The target is a putative toxin-antitoxin system toxin component of the PIN family, from bacteria.

Target sequence: MRVLLDTNVLVAAFIARGNSNEVFDHCLTSHRLITSIWILDELEEKLLKKFHFSKADVKAVVSLVSNNAEMSEPSGLDGKVCRDADDDNILAAALAGKADCIVTGDKDLLVLKDYRGIKILSPTDFWEFEGRER

Starting binder sequence: MIETLKLIIAELEKEIDFFDPEFQKVDGILRAVMKANGKEDDSEDYNDEEQKVLDIVVAVEQKLNHPYVLYMQFRVELKFAEAQ

Folding the sequences together gives this model.
Amino acid sequence: MRVLLDTNVLVAAFIARGNSNEVFDHCLTSHRLITSIWILDELEEKLLKKFHFSKADVKAVVSLVSNNAEMSEPSGLDGKVCRDADDDNILAAALAGKADCIVTGDKDLLVLKDYRGIKILSPTDFWEFEGRER
Amino acid sequence: MIETLKLIIAELEKEIDFFDPEFQKVDGILRAVMKANGKEDDSEDYNDEEQKVLDIVVAVEQKLNHPYVLYMQFRVELKFAEAQ
């Protein structure tokens, strides 16, 4: 599958051992990880400002993700979809990257369930979805 | 090489396990100080004394974050090595 992890799932993967970090690790070898410059920029900002990573460690994280993901080049959506424009940027990246699913904990995205054939899943629901598709 | 990666990862796990409780303790102290000063849990409006506590929390947080980044880098290397 082509899998896009939202910014907060990527953040969670790099701050604690748990489900998000296991999803990230699994996607590297079993799927095609999709990301965008916008997601990587948001990841960098959150790790620096909210989690106080050193600049060197942030660069290491961003490089680890970018070296192991396919980059999406979104052109935007045909209109506003979500309350938060940042969520629209996630949808745009997933569309441009032809993602099969988005993995997110964001309830504003999760409530959509499906966007133009792209499944929107929690990290927990990702594992059940993967098992049924295979 | 796989056994060497596993040993490195195990040592990093020990370092993470050592600093995680320390971070939880100092972060809890900061949140208690902020609450005592009438500030909300997610407040970032620090006075001079609160900032000194935050500087300690940040120092501990960075001791946790650095080994975690290395841990993830070596986990990725191990994952690809095992897939060979």

All structures and binding effects described here are computed predictions, not measurements.

We begin by placing p.Gln62Leu and p.Arg75Pro in the starting binder, our first template (the best design so far). Gln62 hydrogen-bonds to the backbone of target His52, and Arg75 forms a salt bridge with target Asp25. Predicted binding deteriorates sharply, and no reliable bound arrangement emerges. Neither replacement can make the original bond, and proline probably also distorts the binder's second helix.

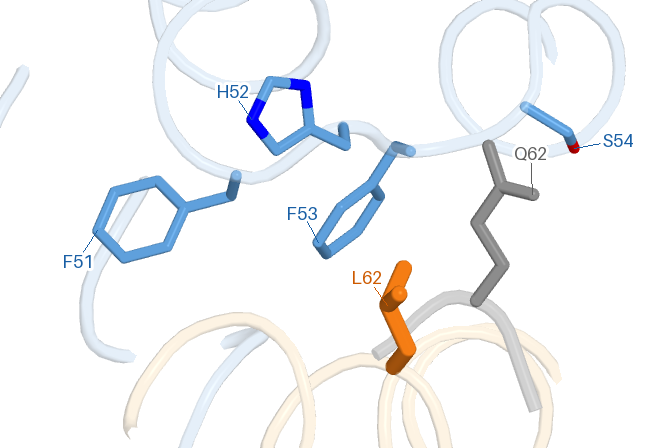
Position 62 in p.Gln62Leu near target His52 and Phe53, with the old side chain gray, the new one orange and target residues blue. These views use one predicted model apiece and draw its polar contacts as dashes; the text follows the consensus of the predictions, so the two can differ.

Next, p.Asp20Arg changes a first-helix residue with no steady target contact. It leaves predicted binding about where it was, and the template stays. Arg20 bonds to the backbone of target Ala16, but binder Asp17 loses its salt bridge to target Arg17, and binder Tyr68 loses some backbone bonds. Gains and losses may cancel.

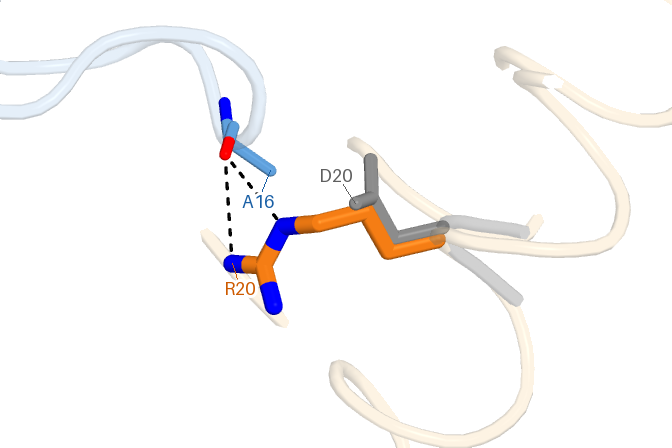
The p.Asp20Arg site beside target Ala16.

Now consider p.Tyr68Leu. The tyrosine lies against target residues Phe14 through Arg17 and hydrogen-bonds to the backbone of target Ala13, Ala16 and Arg17. With this mutation present, the binder's hold is expected to tighten, and the design becomes the template. Leu68 touches only target Ile15 and Ala16, while binder Glu13 and Ile16 now reach target Arg17, the glutamate through a salt bridge. A smaller side chain may let the first helix settle against this loop, outweighing the lost bonds.

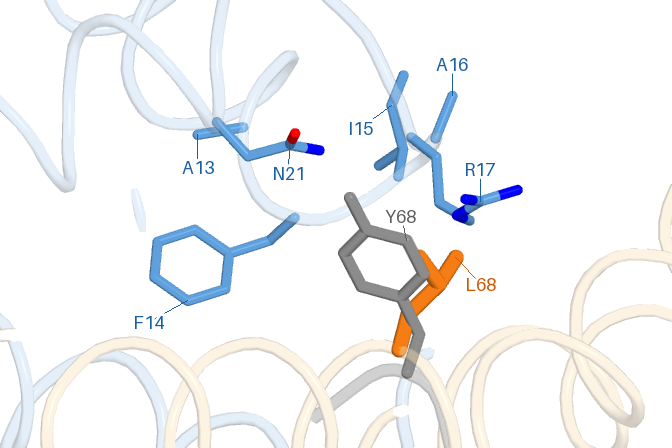
The p.Tyr68Leu site beside target Ile15, Ala16 and Arg17.

On this template we combine p.His66Tyr and p.Leu68Phe. His66 hydrogen-bonds to target Asp57, and Leu68 rests on target Ile15 and Ala16. Modelled engagement of the target wanes, so both mutations are dropped. Tyr66 touches Asp57 without the bond. Phe68 spreads across the loop much as tyrosine did, and binder Ile16 loses target Arg17. Either the missing bond or the returning ring could be responsible.

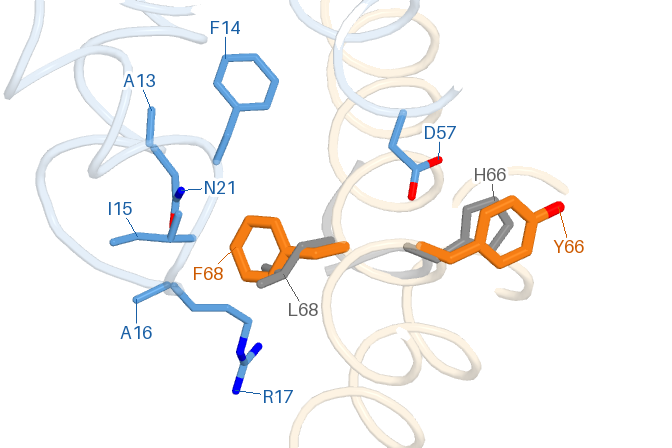
The p.Leu68Phe and p.His66Tyr sites with target Phe14 through Arg17 and Asp57.

The mutations p.Val58Gln and p.Gln62Leu both concern target His52: Val58 leans on it, and Gln62 bonds to its backbone. With the template as baseline, the pair lowers predicted affinity and is set aside. Gln58 gains a hydrogen bond to His52, but Leu62 only grazes that residue. The new bond may be a poor substitute for the old. A complex is still modelled with Leu62, hinting that proline was the greater problem earlier, although the templates differ.

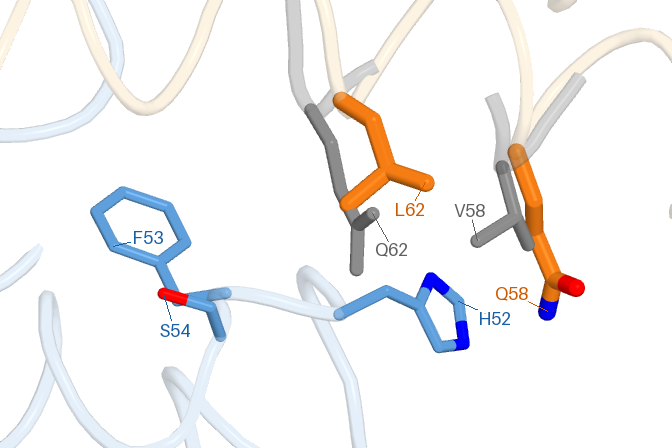
The p.Gln62Leu and p.Val58Gln sites near target His52, Phe53 and Ser54.

Take p.Glu61Ser alone. The glutamate lies against target Phe51 and His52 and hydrogen-bonds to the latter. Computed affinity turns out lower, and we keep Glu61. Serine scarcely reaches target Ile15 and Phe51, and the binder shifts, losing contacts with target Glu22 and Asn21 farther along the helix. The position seems to need both reach and a polar tip.

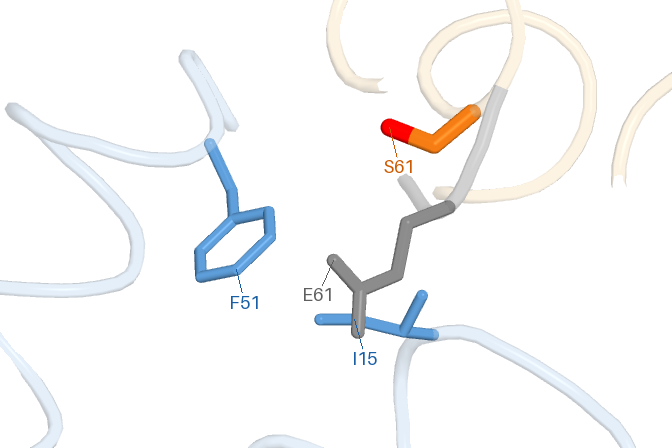
The p.Glu61Ser site near target Ile15 and Phe51, with the old binder laid onto the new pose.

Another design joins p.Arg75Ser with p.Phe80Trp. In the template, Arg75 forms salt bridges with target Glu22 and Asp25, while Phe80 touches target Thr29. Predicted binding falls far below the template's, and neither mutation is kept. Ser75 hardly meets Asp25, Trp80 bonds to target Asn68, and binder Glu61 loses target His52. Removing a positive charge from an acidic patch is a plausible cause, but the tryptophan may contribute.

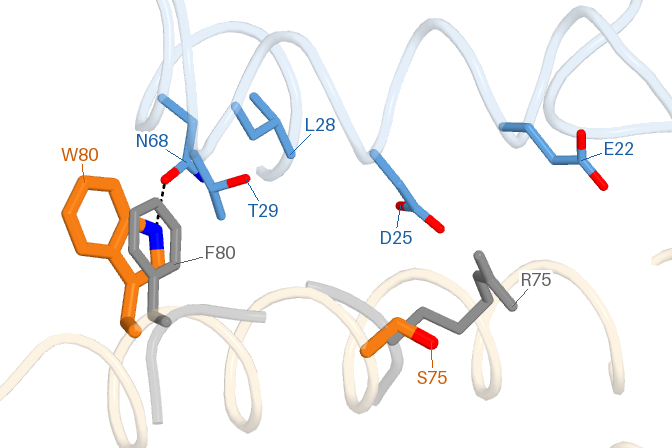
The p.Arg75Ser and p.Phe80Trp sites with target Glu22, Asp25, Thr29 and Asn68.

We turn to p.His66Arg with p.Tyr71Gln. His66 bonds to target Asp57, and Tyr71 lies against target Arg17. Together they shift predicted binding very unfavorably and are discarded. No dependable complex is available to explain why. Arginine might seem a natural partner for aspartate, but matching charges does not guarantee a fit, and glutamine gives up the flat ring beside Arg17.

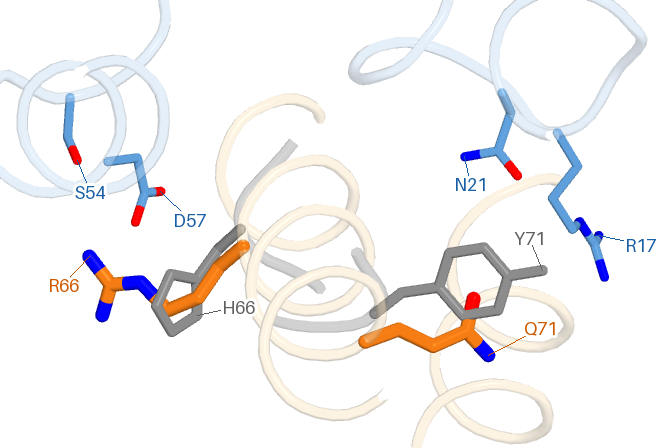
The p.His66Arg and p.Tyr71Gln sites with target Arg17 and Asp57.

The pair p.Val69Phe and p.Val76Glu replaces two valines. Val69 sits against target Phe53, Asp57 and Val61, and Val76 against target Leu28 and Leu64. With both mutations present, the hold is expected to loosen greatly, so the valines stay. The binder finds no convincing placement. Phenylalanine may crowd its site, and glutamate would put a charge against leucines.

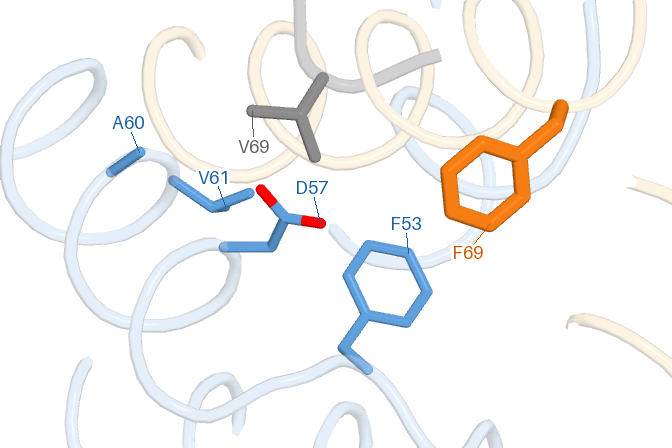
The p.Val69Phe site among target Phe53, Asp57, Ala60 and Val61, with the variant laid onto the earlier design's pose.

Now p.Glu61Ile accompanies p.Arg75Tyr, replacing the binder's partners for target His52 and for target Glu22 and Asp25. Modelled engagement weakens markedly, and the template stands. Ile61 contacts target Ile15 and Phe51, and Tyr75 rests on Asp25, but the hydrogen bond and salt bridges are gone. Binder Asn65 also loses its bond to the backbone of Phe51. Packing apparently cannot replace these polar links.

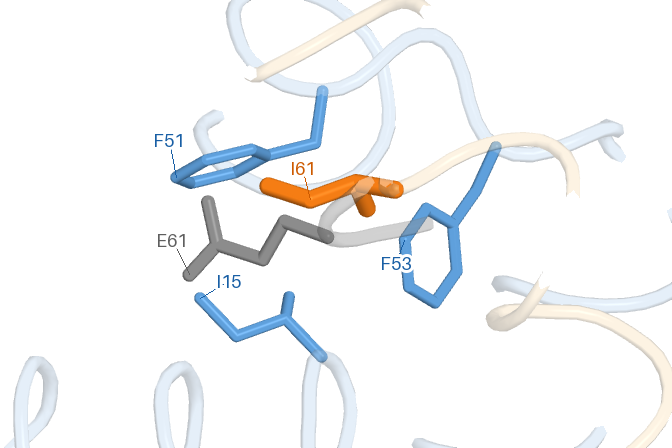
The p.Glu61Ile site near target Ile15, Phe51 and Phe53, with the old binder laid onto the new pose.

By itself, p.Val76Tyr enlarges the residue facing target Leu28 and Leu64. It lowers predicted affinity far below baseline and is not retained. With no trustworthy bound structure, we can only infer that a large, polar-tipped ring fits poorly here. Like the glutamate design, this is consistent with a preference for something small and nonpolar.

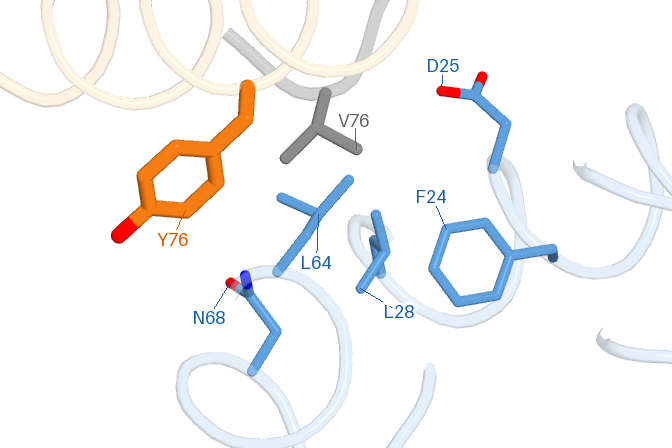
The p.Val76Tyr site among target Phe24, Leu28, Leu64 and Asn68.

In p.Val58Leu, the residue leaning on target His52 grows by one carbon. Computed affinity comes out lower, so Val58 remains. Leucine contacts target Phe51 instead, binder Glu61 loses its packing there, and binder Glu13 loses target Arg17. The longer side chain may displace its neighbor and nudge the whole binder.

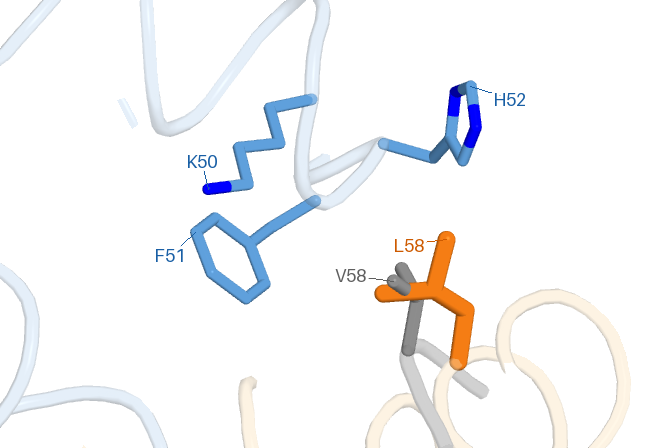
The p.Val58Leu site near target Lys50, Phe51 and His52, with the old binder laid onto the new pose.

Consider p.Glu13Arg together with p.Glu61Asp. Glu13 forms a salt bridge with target Arg17, and Glu61 engages target Phe51 and His52. Predicted binding deteriorates severely, and both are dropped. No credible complex is obtained. Arg13 would face a like charge, and Asp61 may be too short to reach His52, but we cannot separate these effects.

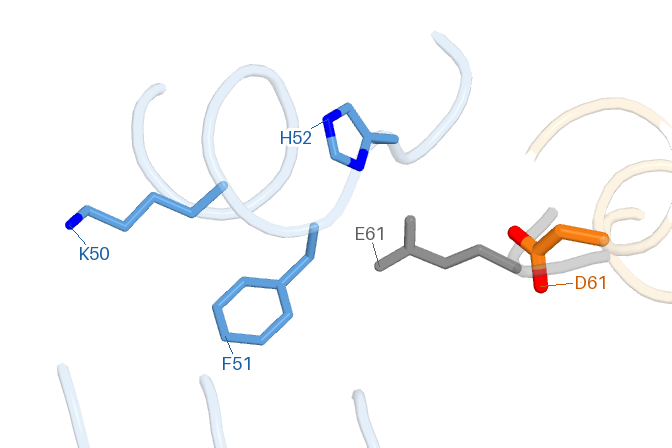
The p.Glu61Asp site near target Lys50, Phe51 and His52, with the variant laid onto the earlier design's pose.

Next come p.Pro67Ala and p.Met72Asn. Pro67 has no steady target contact, while Met72 lies against target Phe14, Asn21 and Phe24. The pair shifts predicted binding favorably, and this design becomes the template. Asn72 keeps the Phe14 contact and hydrogen-bonds to Asn21, and binder Lys79 gains a salt bridge with target Asp25. Ala67 makes no steady contact either, but removing proline may steady the helix. Either mutation, or both, could explain the gain.

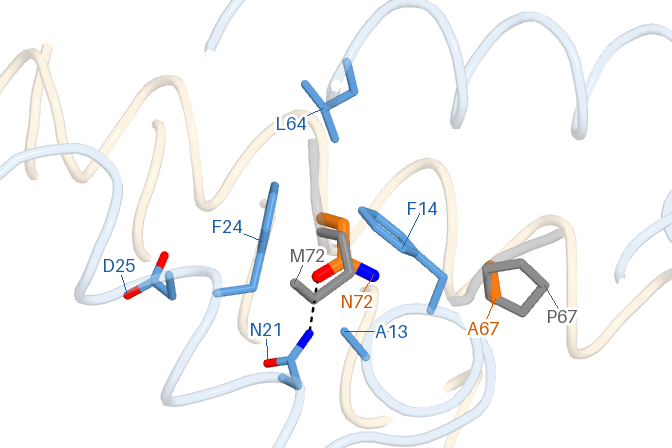
The p.Met72Asn and p.Pro67Ala sites with target Phe14, Asn21 and Phe24.

The mutation p.Asp27Glu lengthens a binder residue that makes no steady target contact. The predicted hold stays about the same, and the template is unchanged. Glu27 also stays clear of the target, so this conservative swap probably has little to alter.

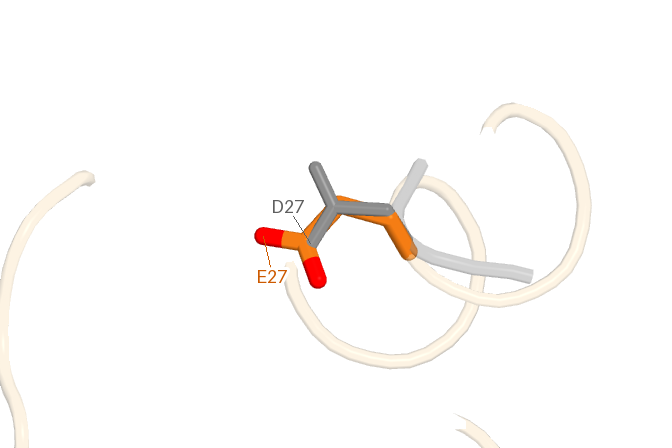
The p.Asp27Glu site, with no target residue close enough to be drawn.

With p.Phe80Lys we replace a ring resting on target Leu28 and Thr29. Modelled engagement persists essentially unchanged, and we keep the template. Lys80 only brushes target Asn68, and binder Val76 loses Leu28. The packing at this end of the helix seems to contribute little.

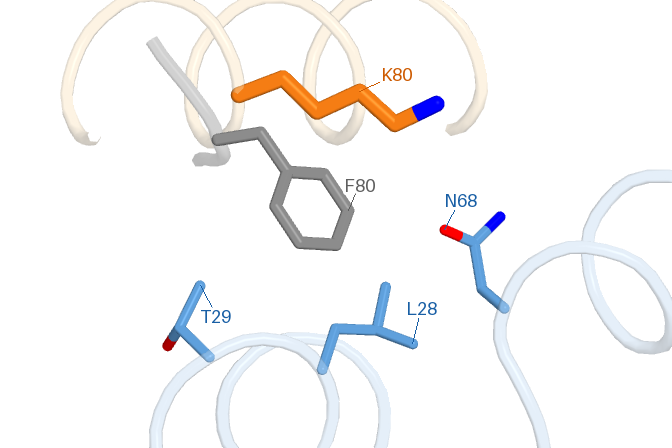
The p.Phe80Lys site near target Leu28, Thr29 and Asn68.

We also pair p.Asp20Arg with p.Met34Arg, at binder positions lacking steady target contacts. They keep predicted affinity near baseline and are not adopted. Arg20 bonds to the backbone of target Ile15, while Arg34 makes no steady contact. As before, an extra bond from position 20 brings no evident benefit, perhaps because it competes with water.

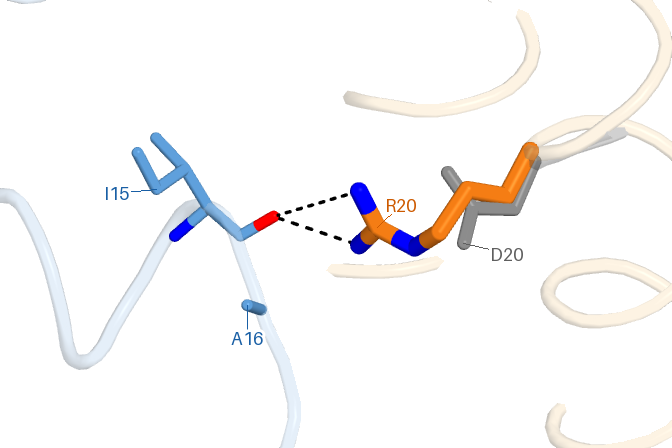
The p.Asp20Arg site beside target Ile15 and Ala16.

The best design overall carries p.Pro67Ala, p.Tyr68Leu and p.Met72Asn. It is predicted to bind far better than the starting binder, with a confidently modelled interface.

Final binder sequence: MIETLKLIIAELEKEIDFFDPEFQKVDGILRAVMKANGKEDDSEDYNDEEQKVLDIVVAVEQKLNHALVLYNQFRVELKFAEAQ

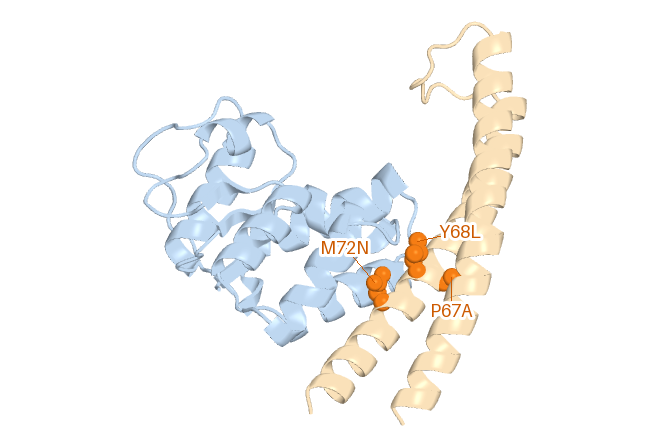
The whole final complex, with the target pale blue, the binder pale orange and the side chains that differ from the start as orange spheres.

For this target, the predictions favor an interface carried mainly by the binder's second helix. At target Phe51 and His52, they favor compact Val58 and the hydrogen bonds of Glu61, Gln62 and Asn65, with binder His66 bonding to target Asp57. Leucine is preferred to tyrosine at binder position 68, and binder Ile16, Asp17 and Tyr71 meet target Arg17. Binder Asn72, favored together with Ala67, supplies a partner for target Asn21, while binder Arg75 and Lys79 complement target Asp25. Binder positions 69 and 76 appear to suit small nonpolar side chains, whereas 20, 27, 34 and 80 tolerate some change.

The predictions argue most directly against enlarging binder positions 58 or 76 and shortening 61. On evidence from paired mutations, they also discourage proline within the second helix and loss of the positive charge at 75.